The target is a GIY-YIG nuclease family protein from Flavobacteriaceae.

Target sequence: MKTLYILFSQSANQFYTGMTSDLEERLKKHRAGAYKNAFTKKAKDWEVVLKYHCLHTKDARYLEQFIKRMKSKKFISKVINDPEILTSILQNRF

Starting nanobody, numbered sequentially: QVQLQESGGGLVQAGGSLRLSCTTSGLTSNNYIISWFRQAPGEEREFVGAIDLRDGSTDYADSVKGRFTISRDNAKNTFYLQMNSLKTEDTAVYYCAADRGAEYRVTKFYDYWGQGTQVTVSS

Modelled complex:
């Protein structure tokens, strides 16, 4: 099982989208700067603003790629307020 | 707020079948994943299977695929784990758990747990 997650840094005023099998461990590593070239090294105040749990890795990967391709803070804000948009995206991807 | 209670555990011979129940309260939407876990003495808790209430999809651990099936009753408050072709290595305390499918400000998975029910498979 995989979790799609969206982080927000208030200090950077930016979102980050990723996926993981262990969100708590992944968040600790982002905050610690453990990923050498990661986008999230810009700040230390990353908070999880959305979790979307997927039973299948392919679904989490599809959503991650979809959100990253959109490149839209407006879209991310809409998803955070209505996560059922992500469920609809999965159901309608064909 | 969500509460879960397992029942239906017991003693069964290898090759036999058993159905566990997870009775829930407080599920106010379909924004949940309901999962079964098991734990044998001295071992870490092991994932068995899950149902995503958002779309009805299921997933199972490789060790139980084809033998175990998760279903939900028509009243939507009880989840079943049908266990067929039981083996002695299936002996464990079985737990049902609930976690929100989508959530912000998440600190951990499976925020709500039942008390567990013992399954013993004899040879």
């Amino acid at each position: 099982m995989k979790t799609l997650y969206i982080l927000f840094s208030q200090s950077a005023n930016q979102f980050y989208t990723g996926m993981t099998s262990d969100l708590e461990e992944r968040l600790k590593k982002h905050r610690a700067g453990a990923y050498k070239n990661a986008f999230t090294k810009k700040a230390k105040d990353w908070e999880v603003v959305l979790k979307y749990h997927c039973l299948h890795t392919k679904d989490a990967r599809y959503l991650e790629q979809f959100i990253k391709r959109m490149k839209s803070k407006k879209f991310i804000s809409k998803v955070i307020n209505d996560p059922e948009i992500l469920t609809s995206i999965l159901q309608n991807r064909f | 707020q969500v509460q879960l209670q397992e029942s239906g555990g017991g003693l069964v011979q290898a090759g036999g079948s058993l159905r566990l129940s997870c009775t829930t309260s407080g599920l106010t939407s379909n924004n949940y994943i309901i999962s079964w876990f098991r734990q044998a003495p001295g071992e870490e808790r092991e994932f068995v299977g899950a149902i995503d209430l958002r779309d009805g999809s299921t997933d199972y651990a490789d060790s139980v695929k084809g033998r175990f099936t998760i279903s939900r009753d028509n009243a939507k408050n009880t989840f079943y784990l049908q266990m067929n072709s039981l083996k002695t290595e299936d002996t464990a305390v079985y737990y049902c758990a609930a976690d929100r499918g989508a959530e912000y400000r998440v600190t951990k998975f499976y925020d709500y747990w039942g008390q567990g029910t013992q399954v013993t498979v004899s040879s």

Every structure and outcome here comes from computed predictions, not from measurements.

## Candidate 1

How is complex formation affected when the binder has tyrosine in place of Ser57, lysine in place of Arg100 and isoleucine in place of Arg105?

Prediction: It is disfavoured, and the starting nanobody remains the working design. In CDR3, Arg105 forms a salt bridge with target Glu47 that isoleucine cannot make. That loss may contribute, but the candidate cannot be placed reliably on the target, so its new contacts are unknown.

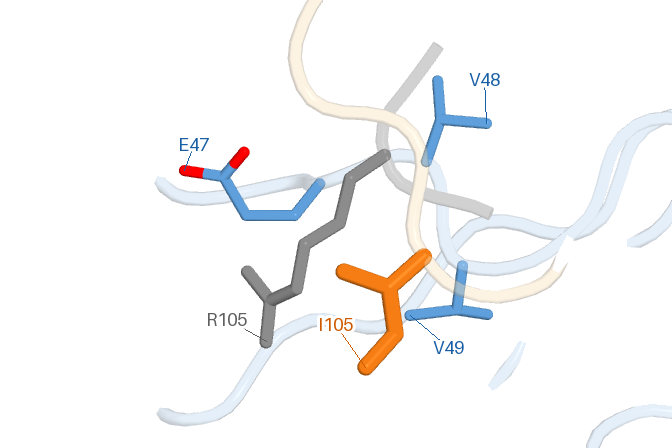
Isoleucine (orange) in place of binder Arg105 (gray), with target Glu47, Val48 and Val49 (blue). Throughout, dashed lines are the polar contacts of just the one model drawn; the text goes by what most predictions agree on, which may be fewer bonds.

## Candidate 2

How does binding shift with tryptophan in place of Arg54 and tyrosines in place of Asp55 and Gly101?

Prediction: It shifts sharply downward. Binder Arg54 and Gly101 both hydrogen-bond to the backbone of target His53. Three new aromatic side chains may be hard to fit together, though no dependable complex emerges to show which is responsible.

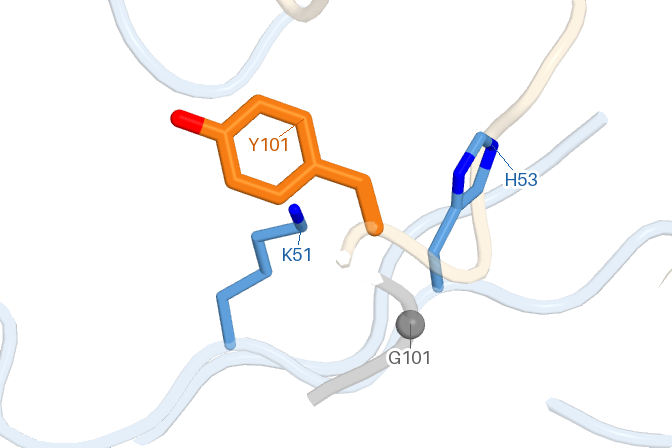
Tyrosine in place of binder Gly101, overlaid on the earlier pose, with target Lys51 and His53.

## Candidate 3

Is the binder upgraded by serine in place of Tyr104, arginine in place of Lys108 and phenylalanine in place of Tyr110?

Prediction: Yes, it's a large upgrade, and this becomes the working design. Tyr104 rested against target Val49, whereas Ser104 lies against target Ile80 and hydrogen-bonds to its backbone. A small hydroxyl side chain may suit this spot better than a ring. Arg108 and Phe110 make no lasting target contact here, but their contribution cannot be excluded. Elsewhere, binder Arg54 gains a hydrogen bond to target Tyr52, while binder Phe47 leaves target Met1.

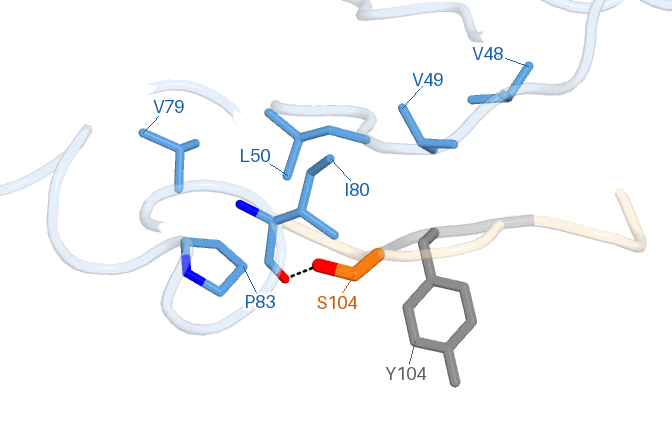
Serine in place of binder Tyr104, with target Val49, Ile80 and Pro83.

## Candidate 4

What happens to complex formation with lysine in place of Arg54, asparagine in place of Gly101 and tyrosine in place of Glu103?

Prediction: It is strongly disfavoured. Binder Gly101 and Glu103 pair backbone to backbone with target His53 and Lys51, respectively, along a strand. The new side chains may disturb that pairing, but the modelled complex is too uncertain to tell.

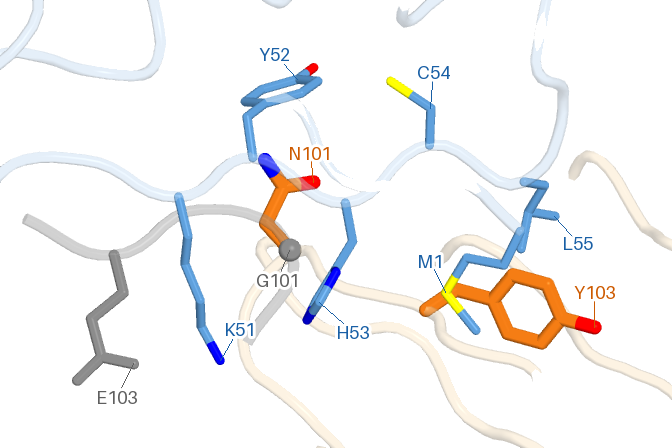
Tyrosine in place of binder Glu103 and asparagine in place of Gly101, overlaid on the earlier pose, with target Lys51, Tyr52 and His53.

## Candidate 5

Which way does binding move with alanine in place of Gly101, aspartate in place of Glu103 and tyrosine in place of Phe109?

Prediction: It moves far downward. The backbone bonds at 101 and 103 survive, but the shorter Asp103 loses the salt bridge to target Lys51. Tyr109 gains a hydrogen bond to the backbone of target Ser21, while binder Arg105 loses its bonds to target Val49 and Asn81. The losses appear to outweigh the gains.

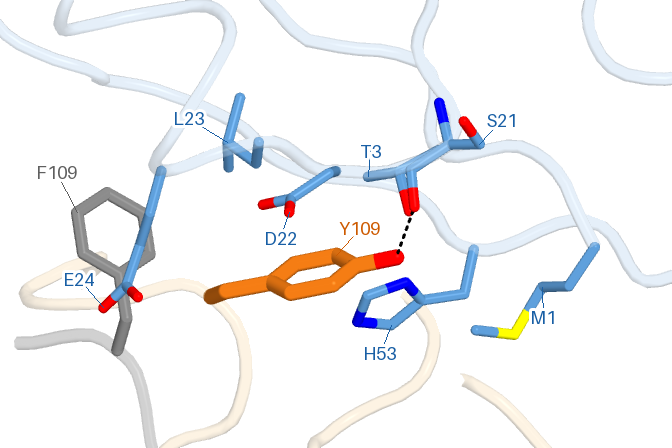
Tyrosine in place of binder Phe109, with target Ser21, Asp22, Leu23 and Glu24.

## Candidate 6

Do valine in place of Ile34, serine in place of Asp99 and alanine in place of Glu103 improve on the working design?

Prediction: No, it's a large downgrade. Ile34 has no stable target contact, but Asp99 and Glu103 both form salt bridges with target Lys51. Removing both acids may leave that lysine poorly compensated, although there is no credible pose to check.

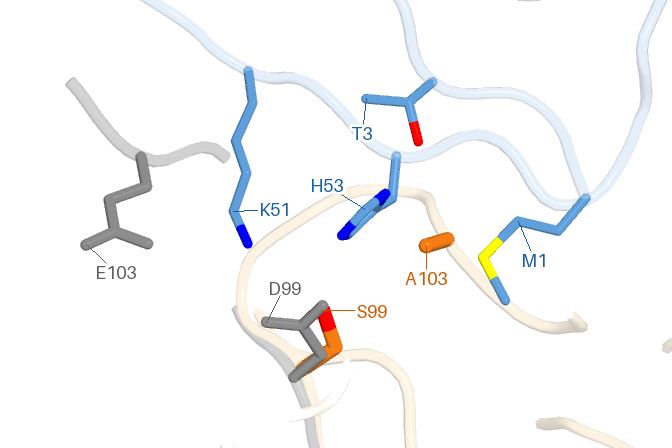
Alanine in place of binder Glu103 and serine in place of Asp99, overlaid on the earlier pose, with target Lys51 and His53.

## Candidate 7

How does complex formation respond to tyrosine in place of Gly101 and alanine in place of Glu103?

Prediction: It is favoured, and both substitutions join the working design. Tyr101 keeps the backbone bond to target His53, adds ring packing against target Tyr52 and hydrogen-bonds to target Glu84. Ala103 gives up a salt bridge but retains its backbone bond and packing with target Lys51. Framework Arg45 gains salt bridges to target Asp22 and Glu24, while binder Arg54 largely disengages.

Each substitution appeared in an earlier losing candidate, so their effects seem to depend on their company. Unlike candidate 6, this one keeps Asp99.

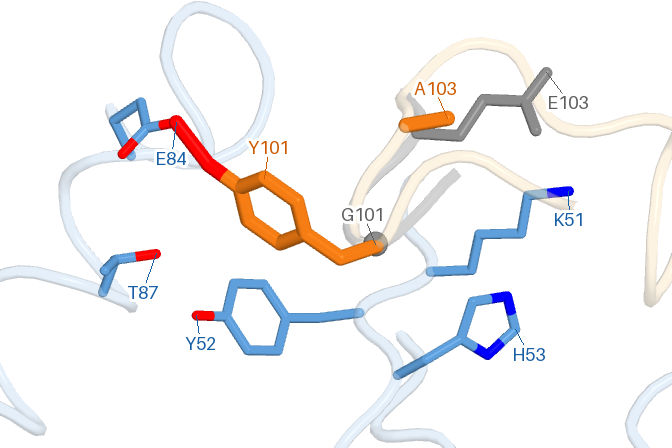
Tyrosine in place of binder Gly101 and alanine in place of Glu103, with target Lys51, Tyr52, His53 and Glu84.

## Candidate 8

Does binding shift with leucine in place of Ile33, valine in place of Asp59 and phenylalanine in place of Tyr101?

Prediction: It shifts downward. All three positions keep their packing partners, but Val59 loses the hydrogen bond to the backbone of target Met1, and Phe101 lacks the hydroxyl that reached target Glu84. Either missing polar contact could explain the decline.

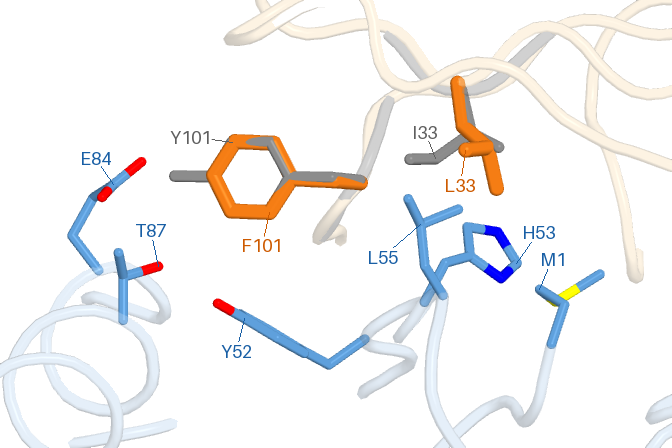
Phenylalanine in place of binder Tyr101 and leucine in place of Ile33, with target Tyr52, His53 and Glu84.

## Candidate 9

Is it an upgrade to put tyrosine in place of Arg54, asparagine in place of Tyr101 and leucine in place of Arg108?

Prediction: No, it's a steep downgrade. Binder Arg54 only grazes the target, while the backbone of Arg108 now bonds to target Lys51. Asparagine probably cannot reproduce Tyr101's contacts with target Tyr52 and Glu84, but without a trustworthy structure the cause stays open.

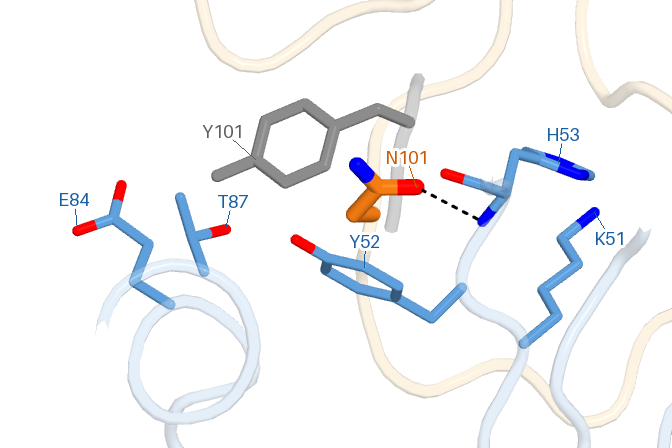
Asparagine in place of binder Tyr101, with target Tyr52, His53 and Glu84.

## Candidate 10

What do asparagine in place of Asp99, glycine in place of Tyr101 and asparagine in place of Ser104 do to complex formation?

Prediction: It is heavily disfavoured. Neutral Asn99 loses the salt bridge to target Lys51 and scarcely reaches target His53. Gly101 retains only its backbone bond, and Asn104 still bonds to target Ile80 but no longer nestles against it. The binder also shifts, losing Arg45's salt bridges, so the damage probably has several sources.

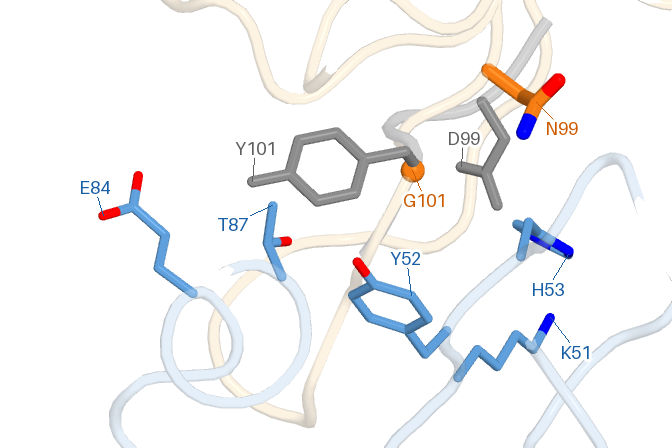
Glycine in place of binder Tyr101 and asparagine in place of Asp99, with target Lys51, Tyr52, His53 and Glu84.

## Candidate 11

How does binding change with asparagine in place of Asp52, lysine in place of Tyr101 and alanine in place of Asp111?

Prediction: It drops sharply. Binder Asp52 touches target Leu55, and binder Asp111 forms a salt bridge with target Lys51. Losing that bridge along with the ring at 101 is a plausible cause, though no convincing bound arrangement is found.

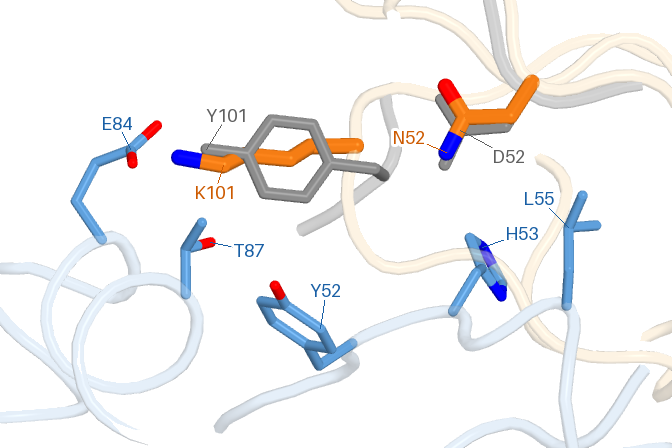
Lysine in place of binder Tyr101 and asparagine in place of Asp52, overlaid on the earlier pose, with target Tyr52, Leu55 and Glu84.

## Candidate 12

Is the binder better with phenylalanine in place of Ala50, methionine in place of Asp59 and tyrosine in place of Ala103?

Prediction: No, it's a major downgrade. Binder Ala50 brushes target Met1 and Leu55, and binder Ala103 sits against target Lys51. Rings may crowd these sites, and methionine is a poor substitute for Asp59's hydrogen bonding. The candidate's placement is unresolved.

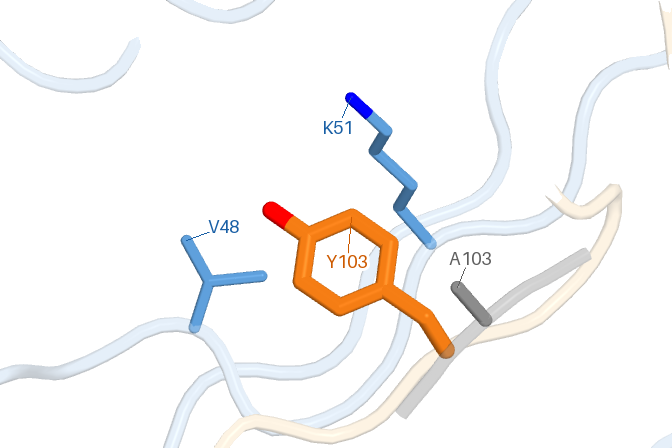
Tyrosine in place of binder Ala103, with target Val48 and Lys51.

## Candidate 13

How does complex formation fare with asparagine in place of Asp99 and isoleucine in place of Ala103?

Prediction: It is strongly disfavoured. Both positions contact target Lys51 in the working design. One substitution removes a complementary charge and the other adds branching beside the paired backbones. Either could hurt, and no reliable model separates them.

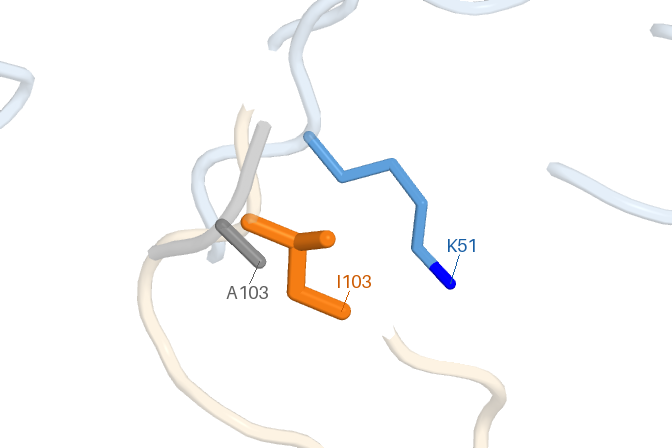
Isoleucine in place of binder Ala103, with target Lys51.

## Candidate 14

Where does binding go with glycine in place of Tyr101 and isoleucine in place of Ala103?

Prediction: It falls steeply. Glycine has no side chain to offer target Tyr52 or Glu84. Earlier designs with Gly101 still adopt a definite pose and this one does not, which casts suspicion on Ile103 without isolating it.

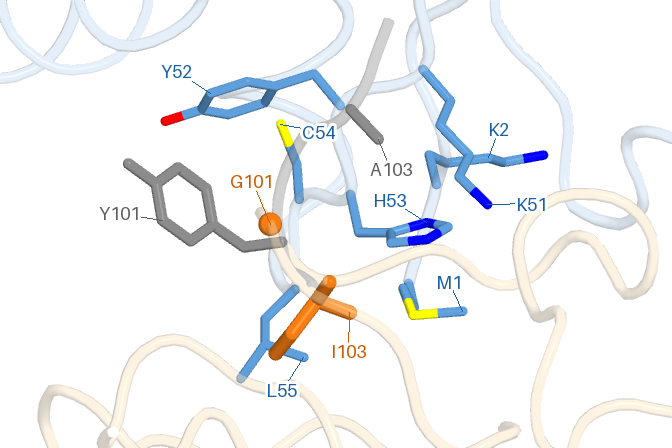
Glycine in place of binder Tyr101 and isoleucine in place of Ala103, overlaid on the earlier pose, with target Lys51, Tyr52 and His53.

## Candidate 15

Are glutamates in place of Asp99 and Arg100 an upgrade over the working design?

Prediction: No, they're a large downgrade. Glu99 preserves the contacts with target Lys51 and His53, and position 100 remains peripheral, so local contacts do not explain the result. Farther away, binder Arg45 loses its salt bridges and binder Val106 leaves target Leu50, suggesting an indirect effect.

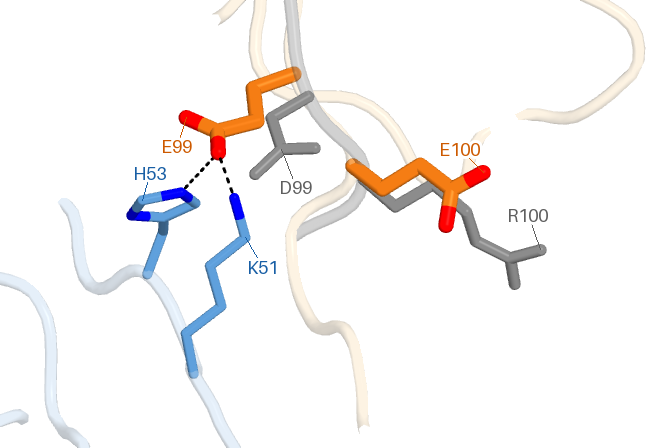
Glutamates in place of binder Asp99 and Arg100, with target Lys51 and His53.

## Candidate 16

What is the effect on complex formation of isoleucine in place of Ala103 and tyrosine in place of Ser104?

Prediction: It is greatly disfavoured. The small original residues fit against target Lys51 and Ile80. Enlarging both may keep CDR3 from settling there, consistent with earlier candidates, although this complex cannot be modelled with confidence.

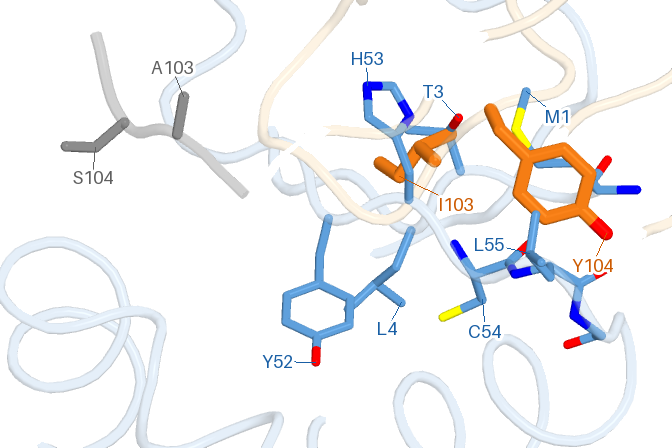
Isoleucine in place of binder Ala103 and tyrosine in place of Ser104, overlaid on the earlier pose, with target Tyr52, His53 and Leu55.

## Candidate 17

How does binding shift, if at all, with aspartate in place of Phe109 and threonine in place of Asp111?

Prediction: It shifts downward. Phe109 spreads across target Ser21 to Glu24 and His53. Asp109 adds hydrogen bonds but keeps only the packing with target Leu23, and brings a negative charge near target Asp22. Thr111 loses the salt bridge to target Lys51, and binder Arg45's bridges also disappear. Poorer packing and charge matching probably both contribute.

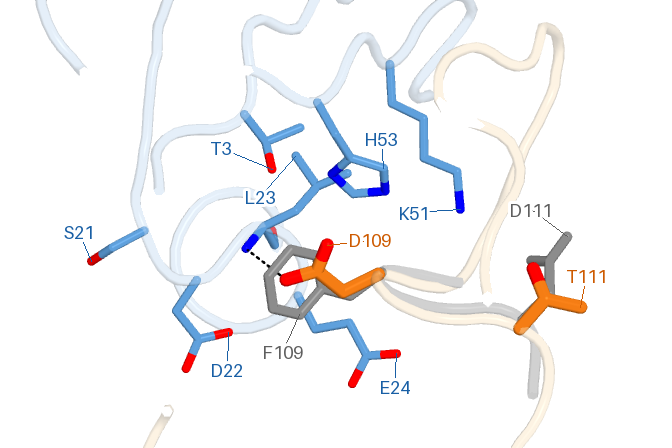
Aspartate in place of binder Phe109 and threonine in place of Asp111, with target Asp22, Leu23, Glu24 and Lys51.

## Which design comes out best?

Candidate 7 has a confidently modelled interface and is predicted to bind far better than the start. It carries Tyr101 and Ala103, plus Ser104, Arg108 and Phe110 from candidate 3.

Final sequence: QVQLQESGGGLVQAGGSLRLSCTTSGLTSNNYIISWFRQAPGEEREFVGAIDLRDGSTDYADSVKGRFTISRDNAKNTFYLQMNSLKTEDTAVYYCAADRYAASRVTRFFDYWGQGTQVTVSS

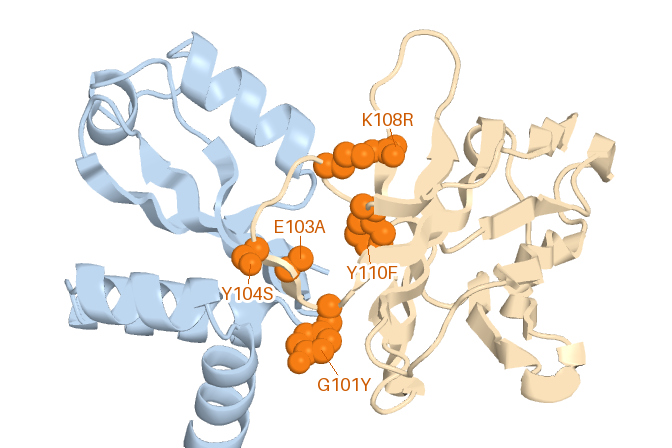
The final complex, with the target pale blue, the binder pale orange and the substituted side chains as orange spheres.

## What does this target want from a binder?

The predictions favour a CDR3 whose backbone pairs with the target strand at Lys51 and His53, with binder Asp99 and Asp111 balancing the lysine's charge. On the binder, they favour tyrosine at 101 for its ring and hydroxyl, a small residue at 103, a small hydrogen-bond donor at 104 and phenylalanine at 109. Around this core, binder Asp59 bonds to target Met1, binder Val106 fits against target Val48 and Leu50, and framework Arg45 meets target Asp22 and Glu24.

They disfavour candidates that neutralise binder position 99 or 111, put isoleucine or tyrosine at 103, replace Tyr101, or bring an acid near target Asp22. Even glutamates at 99 and 100, which keep the local contacts, fare poorly. Because every candidate combines substitutions, each single-position preference remains an inference.